Fitting a nanobody to a charged helix on a DUF2087 protein

How does a binder grip a surface where greasy side chains sit right beside charged ones? Nonpolar groups gain from being covered, while charges resist losing their water unless a polar partner takes its place. That is the problem posed by a helix and its neighbouring loops on a DUF2087 domain-containing protein from Nocardiopsis. The binder is a 112-residue nanobody. All structures and outcomes here come from computed predictions, not binding measurements.

Target sequence: MRDGSYTERHRQEVLDCYTSGGRITAMPVRRPDRLVLLDHVARGLEPGVRYTEPELTAVLLRYGSDLAALRGGLLAEGFLEHDRRAYWRCGGTVEL

Starting nanobody: EVQLVESGGGLVQAGGSLRLSCVASGITISNDITAWYRQPPGNERDWVATIVGSITLYADSVKGRFTVSRDNAKNTLYLQMNSLEPEDTATYYCWDLDNRIWGQGTLVTVSS

Modelled complex:
């Protein structure tokens, strides 16, 4: 049985385990848990906005200091795309 | 009304120093990503420095010479500019990423 409260409970459990004060303290090995954290980071990006590299870096620093792991994870899992000038959010949970 | 107002620009000799201020009103910038940009005459705006929380980031061209800081009690962003070079001549702008607000700019002219 799955409903919205179960999914949100799982998300909150992962965040409780792997963040402190909104910042990631460790990156989970298990992909389902890692996707929760990457989605959490992706929610810090405004859909439809193009971020220069310094702007993206500043947003990611709210969530952790391992920028290569965060940016690489977001790109690899399809939360983030880029061209030669900018990055933009292309996935993640949309809150209504 | 929401505003960012820069000040502290002026004419300075190469090798000199200036401190720029950006006072925010209508918003609180203490938790925002805030930055300095500059626009040299006839050119596009270039990123200079960003502060996010206690972390600071700098363009390669200014590292070691410029320091960005924020005084949350005064709702003010600062840029300390040392060892100024003629290439630093530009209008300097304050930027709040979270609110997408630019200041009106303050002109810095560095003479040789």
């Amino acid at each position: 049985m799955r409903d919205g409260s179960y999914t949100e409970r799982h998300r909150q459990e992962v965040l409780d385990c792997y963040t402190s004060g909104g910042r990631i303290t460790a990156m989970p090995v298990r992909r389902p848990d890692r996707l929760v954290l990457l989605d959490h980071v992706a929610r810090g990006l405004e859909p439809g906005v193009r971020y220069t590299e310094p702007e993206l870096t500043a947003v990611l620093l709210r969530y952790g200091s391992d920028l290569a792991a965060l940016r690489g994870g977001l790109l690899a899992e399809g939360f983030l795309e880029h061209d030669r000038r900018a990055y933009w959010r292309c996935g993640g949970t949309v809150e209504l | 009304e929401v505003q960012l107002v820069e000040s502290g620009g002026g004419l300075v000799q190469a090798g000199g120093s200036l401190r720029l201020s950006c006072v925010a009103s209508g918003i609180t910038i203490s938790n925002d990503i805030t930055a300095w940009y500059r626009q040299p005459p006839g050119n596009e705006r270039d990123w200079v420095a960003t502060i996010v929380g206690s972390i600071t980031l700098y363009a390669d061209s200014v590292k070691g010479r410029f320091t960005v800081s924020r005084d949350n009690a005064k709702n003010t962003l600062y840029l300390q500019m040392n060892s100024l070079e003629p290439e630093d001549t530009a209008t300097y702008y304050c930027w709040d990423l979270d609110n997408r607000i630019w200041g009106q700019g303050t002109l810095v002219t560095v003479s040789s």

Numbering runs sequentially along each chain, without an antibody scheme. In the starting model, the nanobody's CDR2 loop lies against the target's Thr57, Ala58 and Leu61, and its framework residue Trp47 rests on Pro54. CDR1 and CDR3 face the stretch bearing the target's Glu55 and Arg62. Every swap is in the nanobody, and each candidate is built from and compared with the working design, the best one so far.

What happens with Asp32Asn and Ile33Trp, both in CDR1? Asp32 only grazes the target's Arg62, while Ile33 nestles against Ala58, Val59 and Arg62.

Result: The pair is predicted to be severely damaging, and no reliable binding pose emerges. Tryptophan may fit poorly where compact isoleucine sits, though the two swaps cannot be judged separately.

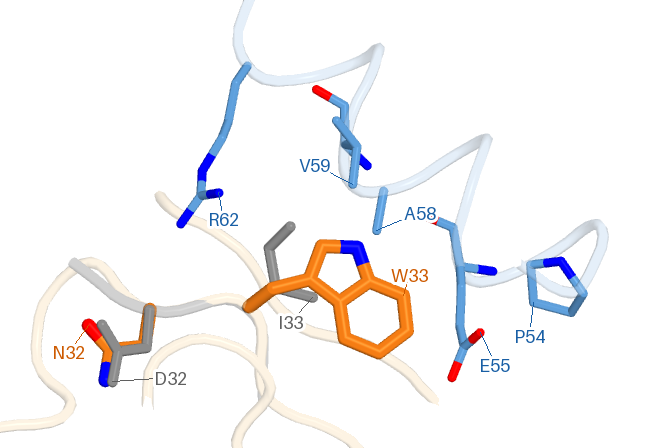
Asp32Asn and Ile33Trp overlaid on the earlier pose near the target's Ala58, Val59 and Arg62, with old side chains gray, new ones orange and target residues blue. Here and below, any dashes link polar atoms that lie close in one sampled model; some don't hold up in repeat predictions, and the text doesn't count them.

How about Asp32Leu with Ile33Phe? These replace the same two residues, one at the fringe of the target's Arg62 and one seated on the helix.

Result: This candidate comes out far behind in the prediction, with its placement uncertain. A flat, rigid ring may be a poor substitute for isoleucine's branched shape, but again two things change at once.

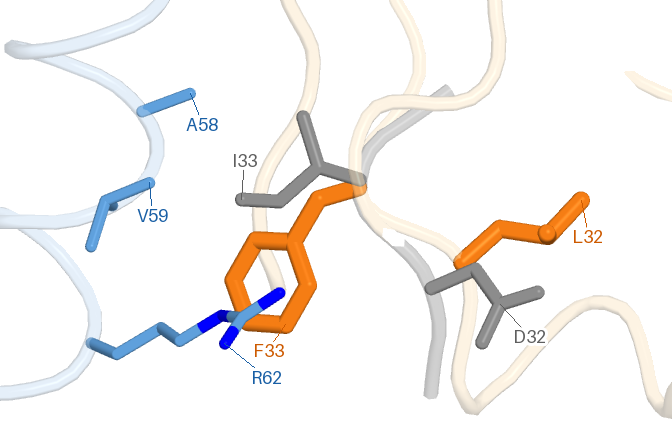
Asp32Leu and Ile33Phe beside the target's Ala58, Val59 and Arg62.

What does Ile33Met do alone? It puts a flexible nonpolar chain in place of the isoleucine touching the target's Ala58, Val59 and Arg62.

Result: The swap is predicted to be highly damaging, and the model cannot settle on a pose. Being hydrophobic is apparently not enough here, which suggests that isoleucine's particular shape matters.

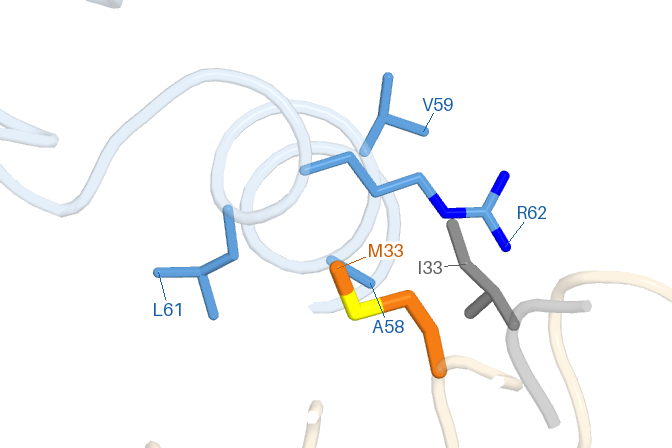
Ile33Met with the target's Ala58, Val59, Leu61 and Arg62.

In CDR3, what comes of Leu97Ile and Arg100Tyr? Leu97 leans on the target's Glu55, and Arg100 just brushes Val49.

Result: Together they fall well behind in the prediction. Ile97 touches the target's Tyr51 as well as Glu55, and Tyr100 settles against Val49. These added contacts do not explain the loss, and neither swap can be singled out.

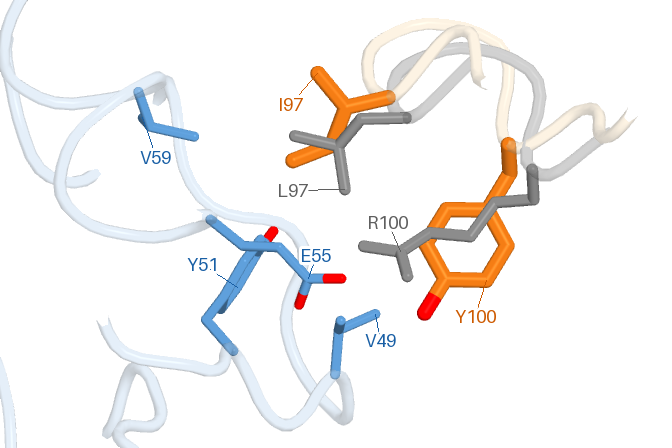
Leu97Ile and Arg100Tyr near the target's Val49, Tyr51 and Glu55.

What about Asp32Gln alone? This removes a negative charge from the CDR1 residue that skims the target's Arg62.

Result: The swap is predicted to be tolerated, with about the same standing, and the working design keeps Asp32. Glutamine makes equally faint contact with the arginine, so the charge probably contributes little from here.

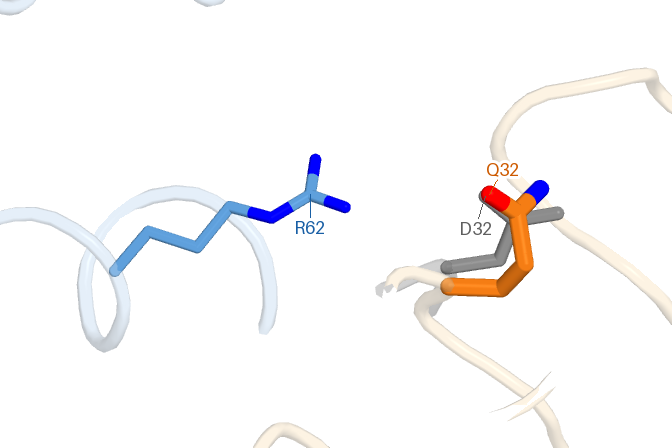
Asp32Gln next to the target's Arg62.

How does CDR2 respond to Thr50Asp and Leu57Phe? The nanobody's Thr50 hardly reaches the target's Ala58, while its Leu57 lies against Thr57 and Leu61.

Result: The prediction puts this candidate far behind and offers no dependable pose. Aspartate may bring an unpartnered charge close to a nonpolar patch, or phenylalanine may crowd the helix.

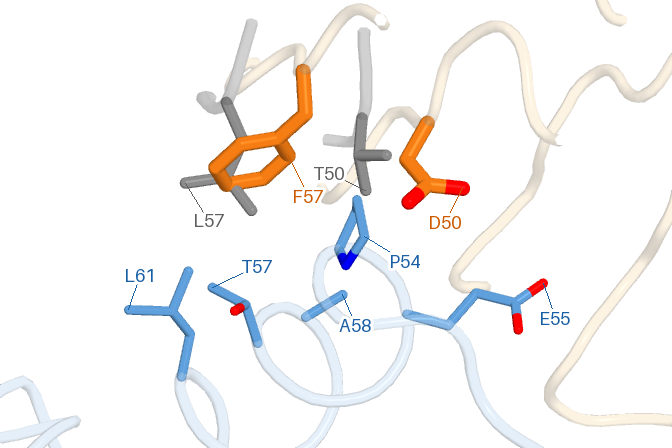
Thr50Asp and Leu57Phe facing the target's Thr57, Ala58 and Leu61.

What if Ile33Phe is paired with Trp95Lys? Ile33 covers the target's Ala58, Val59 and Arg62, and Trp95 in CDR3 donates a hydrogen bond to Glu55.

Result: The combination is predicted to be very damaging, leaving no trustworthy complex. Lysine could in principle pair with glutamate, but it arrives with a change at the sensitive position 33, so its own effect is unknown.

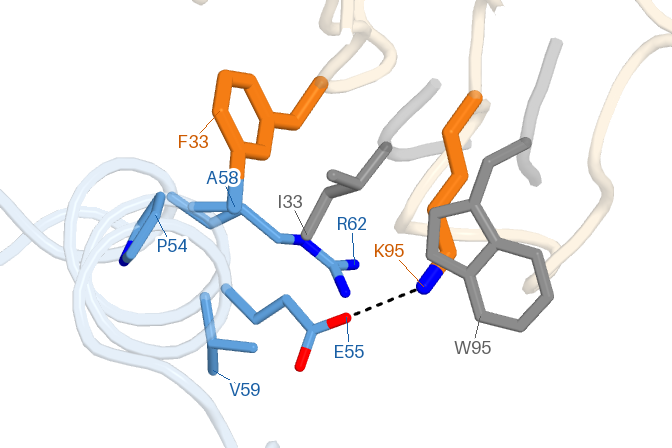
Ile33Phe and Trp95Lys near the target's Glu55, Ala58, Val59 and Arg62.

What follows from Leu97Trp? A large double ring replaces the leucine resting on the target's Glu55.

Result: This candidate lands far behind in the prediction, and its docking is unresolved. The ring may be too bulky for the space beside the glutamate.

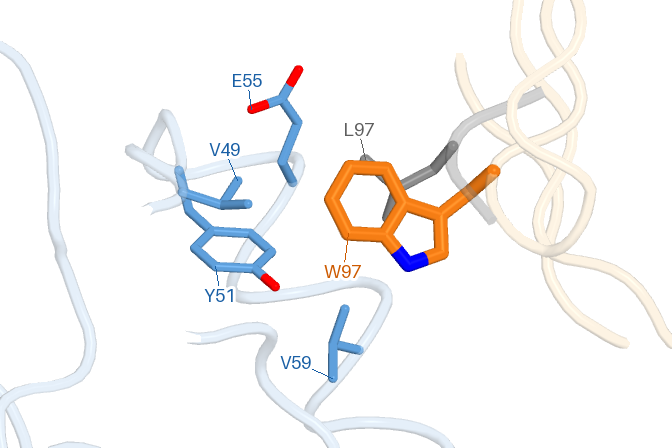
Leu97Trp with the target's Val49, Tyr51, Glu55 and Val59.

How does Ile55Phe fare in CDR2? The nanobody's Ile55 sits against the target's Leu61.

Result: The swap is predicted to be advantageous, and Phe55 joins the working design. The ring keeps the contact with Leu61 and extends to Arg23 in a target loop. Aromatic faces pack well against both leucine and arginine, so bridging the two is a plausible source of the gain.

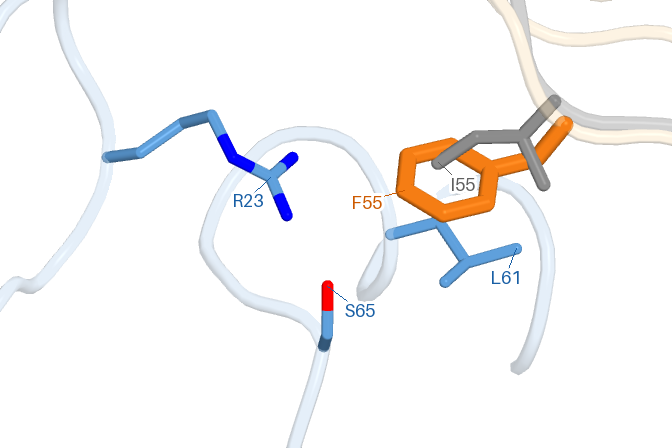
Ile55Phe among the target's Arg23, Leu61 and Ser65.

What do Ile33Tyr and Thr50Pro bring? Ile33 is the CDR1 contact with the target's Ala58, Val59 and Arg62, and Thr50 lies at the margin of Ala58.

Result: They are predicted to be severely damaging, with no credible pose. Tyrosine may misfit at position 33, and proline, which lacks a backbone NH, could disturb the strand leading into CDR2. Either could be responsible.

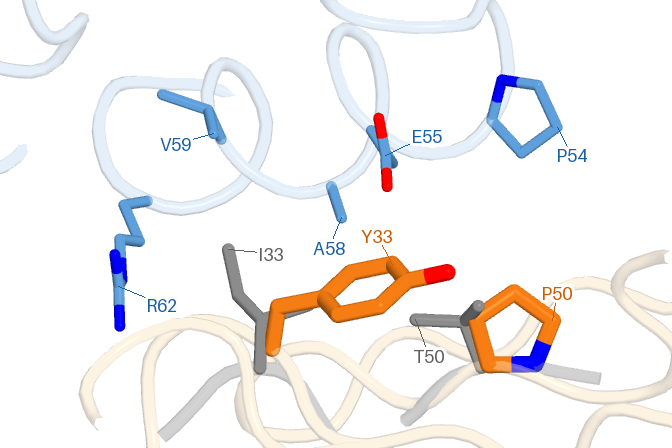
Ile33Tyr and Thr50Pro overlaid on the earlier pose, by the target's Pro54, Ala58, Val59 and Arg62.

What is the effect of Asp32Leu with Leu97Gln? Asp32 makes glancing contact with the target's Arg62, and Leu97 presses on Glu55.

Result: This candidate comes out ahead in the prediction, and both swaps enter the working design alongside Phe55. Leu32 remains peripheral, while Gln97 still packs against the target's Glu55 and adds a hydrogen bond to its backbone. That bond is the likelier explanation, although neither swap is tested alone.

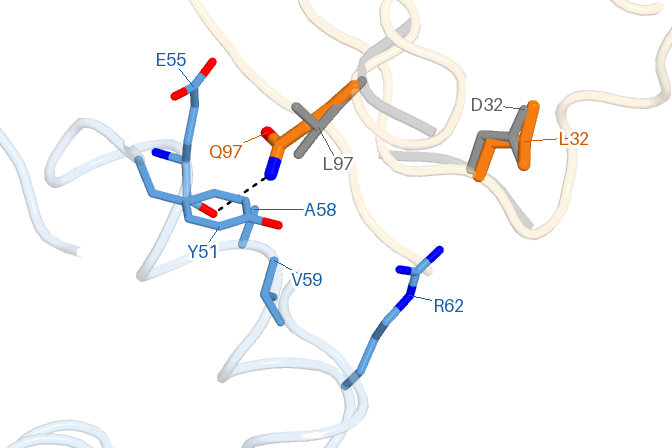
Asp32Leu and Leu97Gln with the target's Glu55, Ala58, Val59 and Arg62.

How does Gln97Phe compare? It trades the amide that hydrogen-bonds to the backbone of the target's Glu55 for a nonpolar ring.

Result: The swap comes out behind in the prediction. Phe97 touches the target's Tyr51, Glu55 and Val59, and the nanobody's Phe55 picks up Ser65, but the hydrogen bond is gone. Broader packing apparently does not repay that loss.

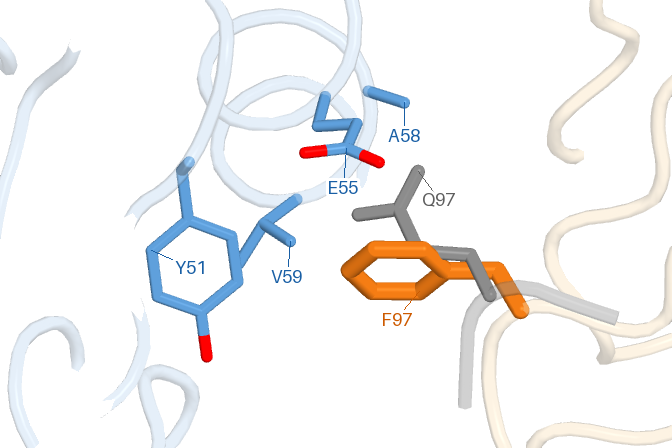
Gln97Phe beside the target's Tyr51, Glu55 and Val59.

What happens with Asp98Tyr? Asp98 in CDR3 forms a salt bridge with the target's Arg62.

Result: The change is predicted to be highly damaging, and no convincing pose remains. Tyrosine can lie against an arginine but cannot balance its charge, so losing the salt bridge is a likely cause.

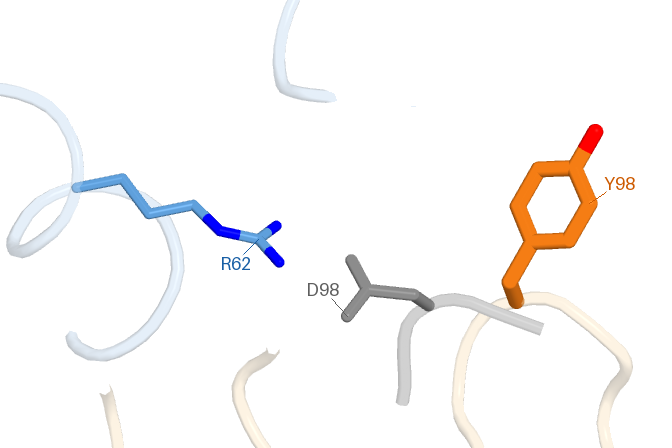
Asp98Tyr overlaid on the earlier pose at the target's Arg62.

What about Ile33Val and Asp98Asn? One shortens the side chain on the target's Ala58, Val59 and Arg62, and the other neutralizes Arg62's salt-bridge partner.

Result: The pair trails far behind in the prediction. Val33 reaches only Ala58, Asn98 has no lasting contact with the target, and the nanobody's Asn31 loses its backbone hydrogen bond with Arg62. The hold on the arginine unravels, probably explaining the drop, though each swap's share is unclear.

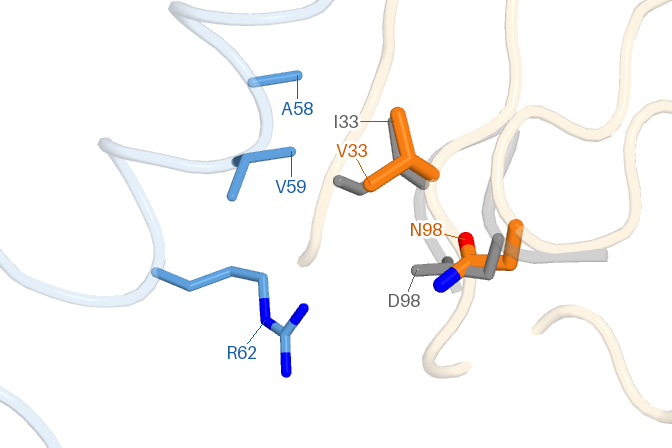
Ile33Val and Asp98Asn around the target's Ala58, Val59 and Arg62.

What comes of Ile33Leu with Phe55Ile? The first moves the branch point of the side chain on the target's Ala58, Val59 and Arg62, and the second removes the ring spanning Arg23 and Leu61.

Result: This is predicted to be severely damaging, with the pose left in doubt. Isoleucine at position 55 supports a pose in the starting design, so suspicion falls more on Leu33, although giving up the ring probably costs something too.

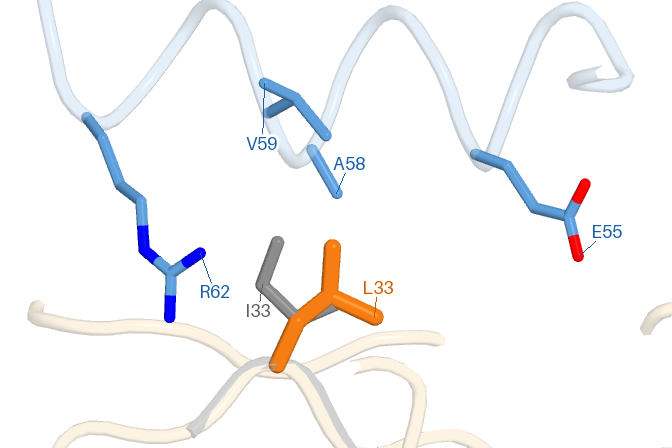
Ile33Leu overlaid on the earlier pose, near the target's Ala58, Val59 and Arg62.

How do Leu32Phe and Asp98Asn fare together? Leu32 scarcely meets the target's Arg62, whereas Asp98 pairs with its charge.

Result: The candidate comes out far behind in the prediction and cannot be placed reliably. Asparagine has nearly aspartate's shape, so the loss fits a need for negative charge at position 98, but Phe32 may contribute.

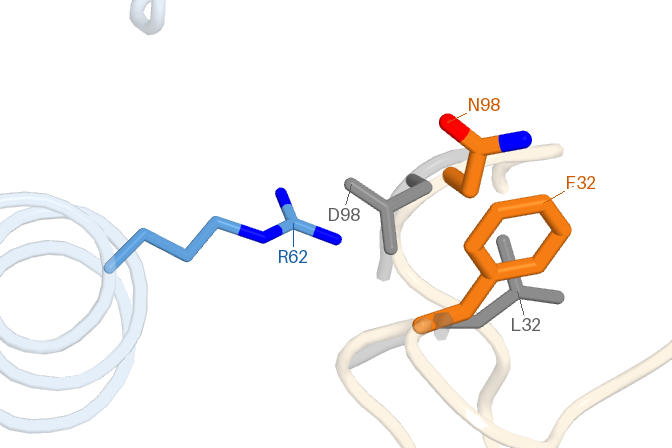
Leu32Phe and Asp98Asn overlaid on the earlier pose beside the target's Arg62.

What does Gln97Tyr do? A ring tipped with a hydroxyl replaces the glutamine that packs on the target's Glu55 and bonds to its backbone.

Result: The swap is predicted to be very damaging. Tyr97 rests on the target's Tyr51 and loses both interactions with Glu55, while the nanobody's Phe55 gains contact with Ser65. The hydroxyl presumably sits too far out on a rigid ring to stand in for the amide.

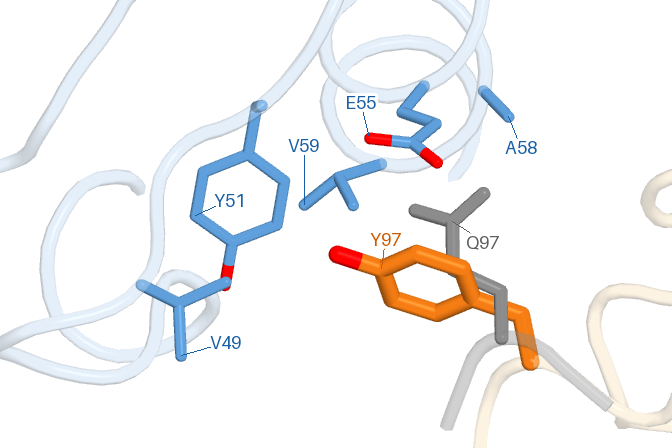
Gln97Tyr near the target's Tyr51, Glu55 and Val59.

How about Trp95His? In the current working design, Trp95 makes only marginal contact with the target's Glu55.

Result: The swap is predicted to be tolerated, with no real gain or loss, and Trp95 stays. His95 makes no consistent target contact, while the nanobody's Arg100 forms a salt bridge with the target's Glu46. Position 95 may matter little in this background, or the new bridge may offset a small loss.

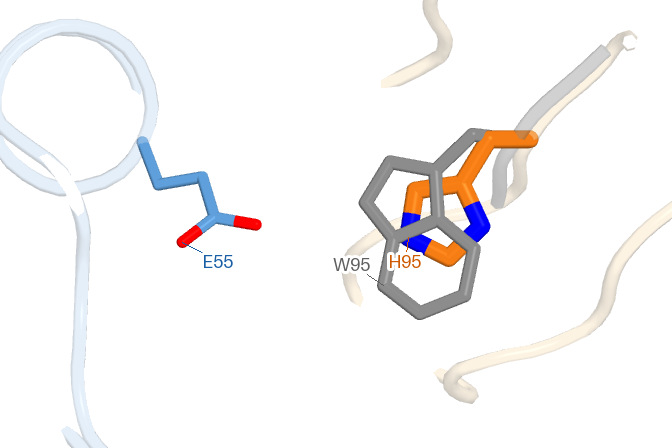
Trp95His next to the target's Glu55.

The best design overall carries Asp32Leu, Ile55Phe and Leu97Gln. It comes out far ahead of the starting nanobody in the prediction, and its interface is modelled with confidence.

Final nanobody: EVQLVESGGGLVQAGGSLRLSCVASGITISNLITAWYRQPPGNERDWVATIVGSFTLYADSVKGRFTVSRDNAKNTLYLQMNSLEPEDTATYYCWDQDNRIWGQGTLVTVSS

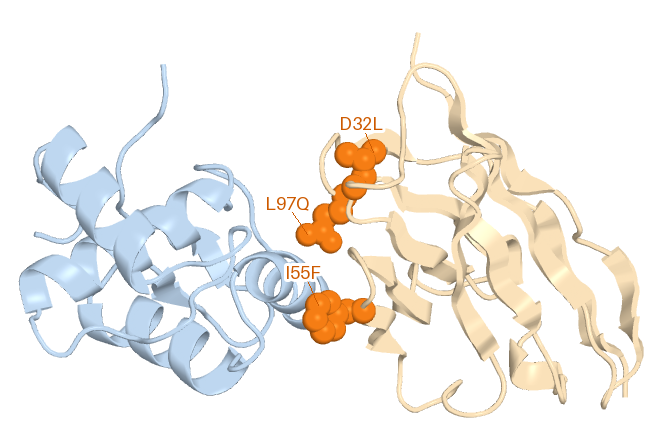
The whole final complex, with the target pale blue, the nanobody pale orange and side chains that differ from the start as orange spheres.

So what does this target want? The predictions favor closely fitted nonpolar side chains along its helix. The nanobody's Ile33 covers the target's Ala58, Val59 and Arg62, and every candidate replacing it falls far behind, though only methionine is tried alone. The binder's Trp47, Val52 and Leu57 cover the neighbouring surface from Pro54 to Leu61, and phenylalanine is favored at binder position 55, where it links the target's Leu61 and Arg23.

Around the charged residues, the predictions favor specific polar partners. The target's Arg62 is held by the nanobody's negative Asp98 and a backbone hydrogen bond involving Asn31, while Gln97 offers a slender amide to the backbone of the target's Glu55. Binder positions 32 and 95 look more forgiving. The changes to avoid are reshaping Ile33, removing the charge at 98 and putting an aromatic ring at 97, even when it touches more of the target.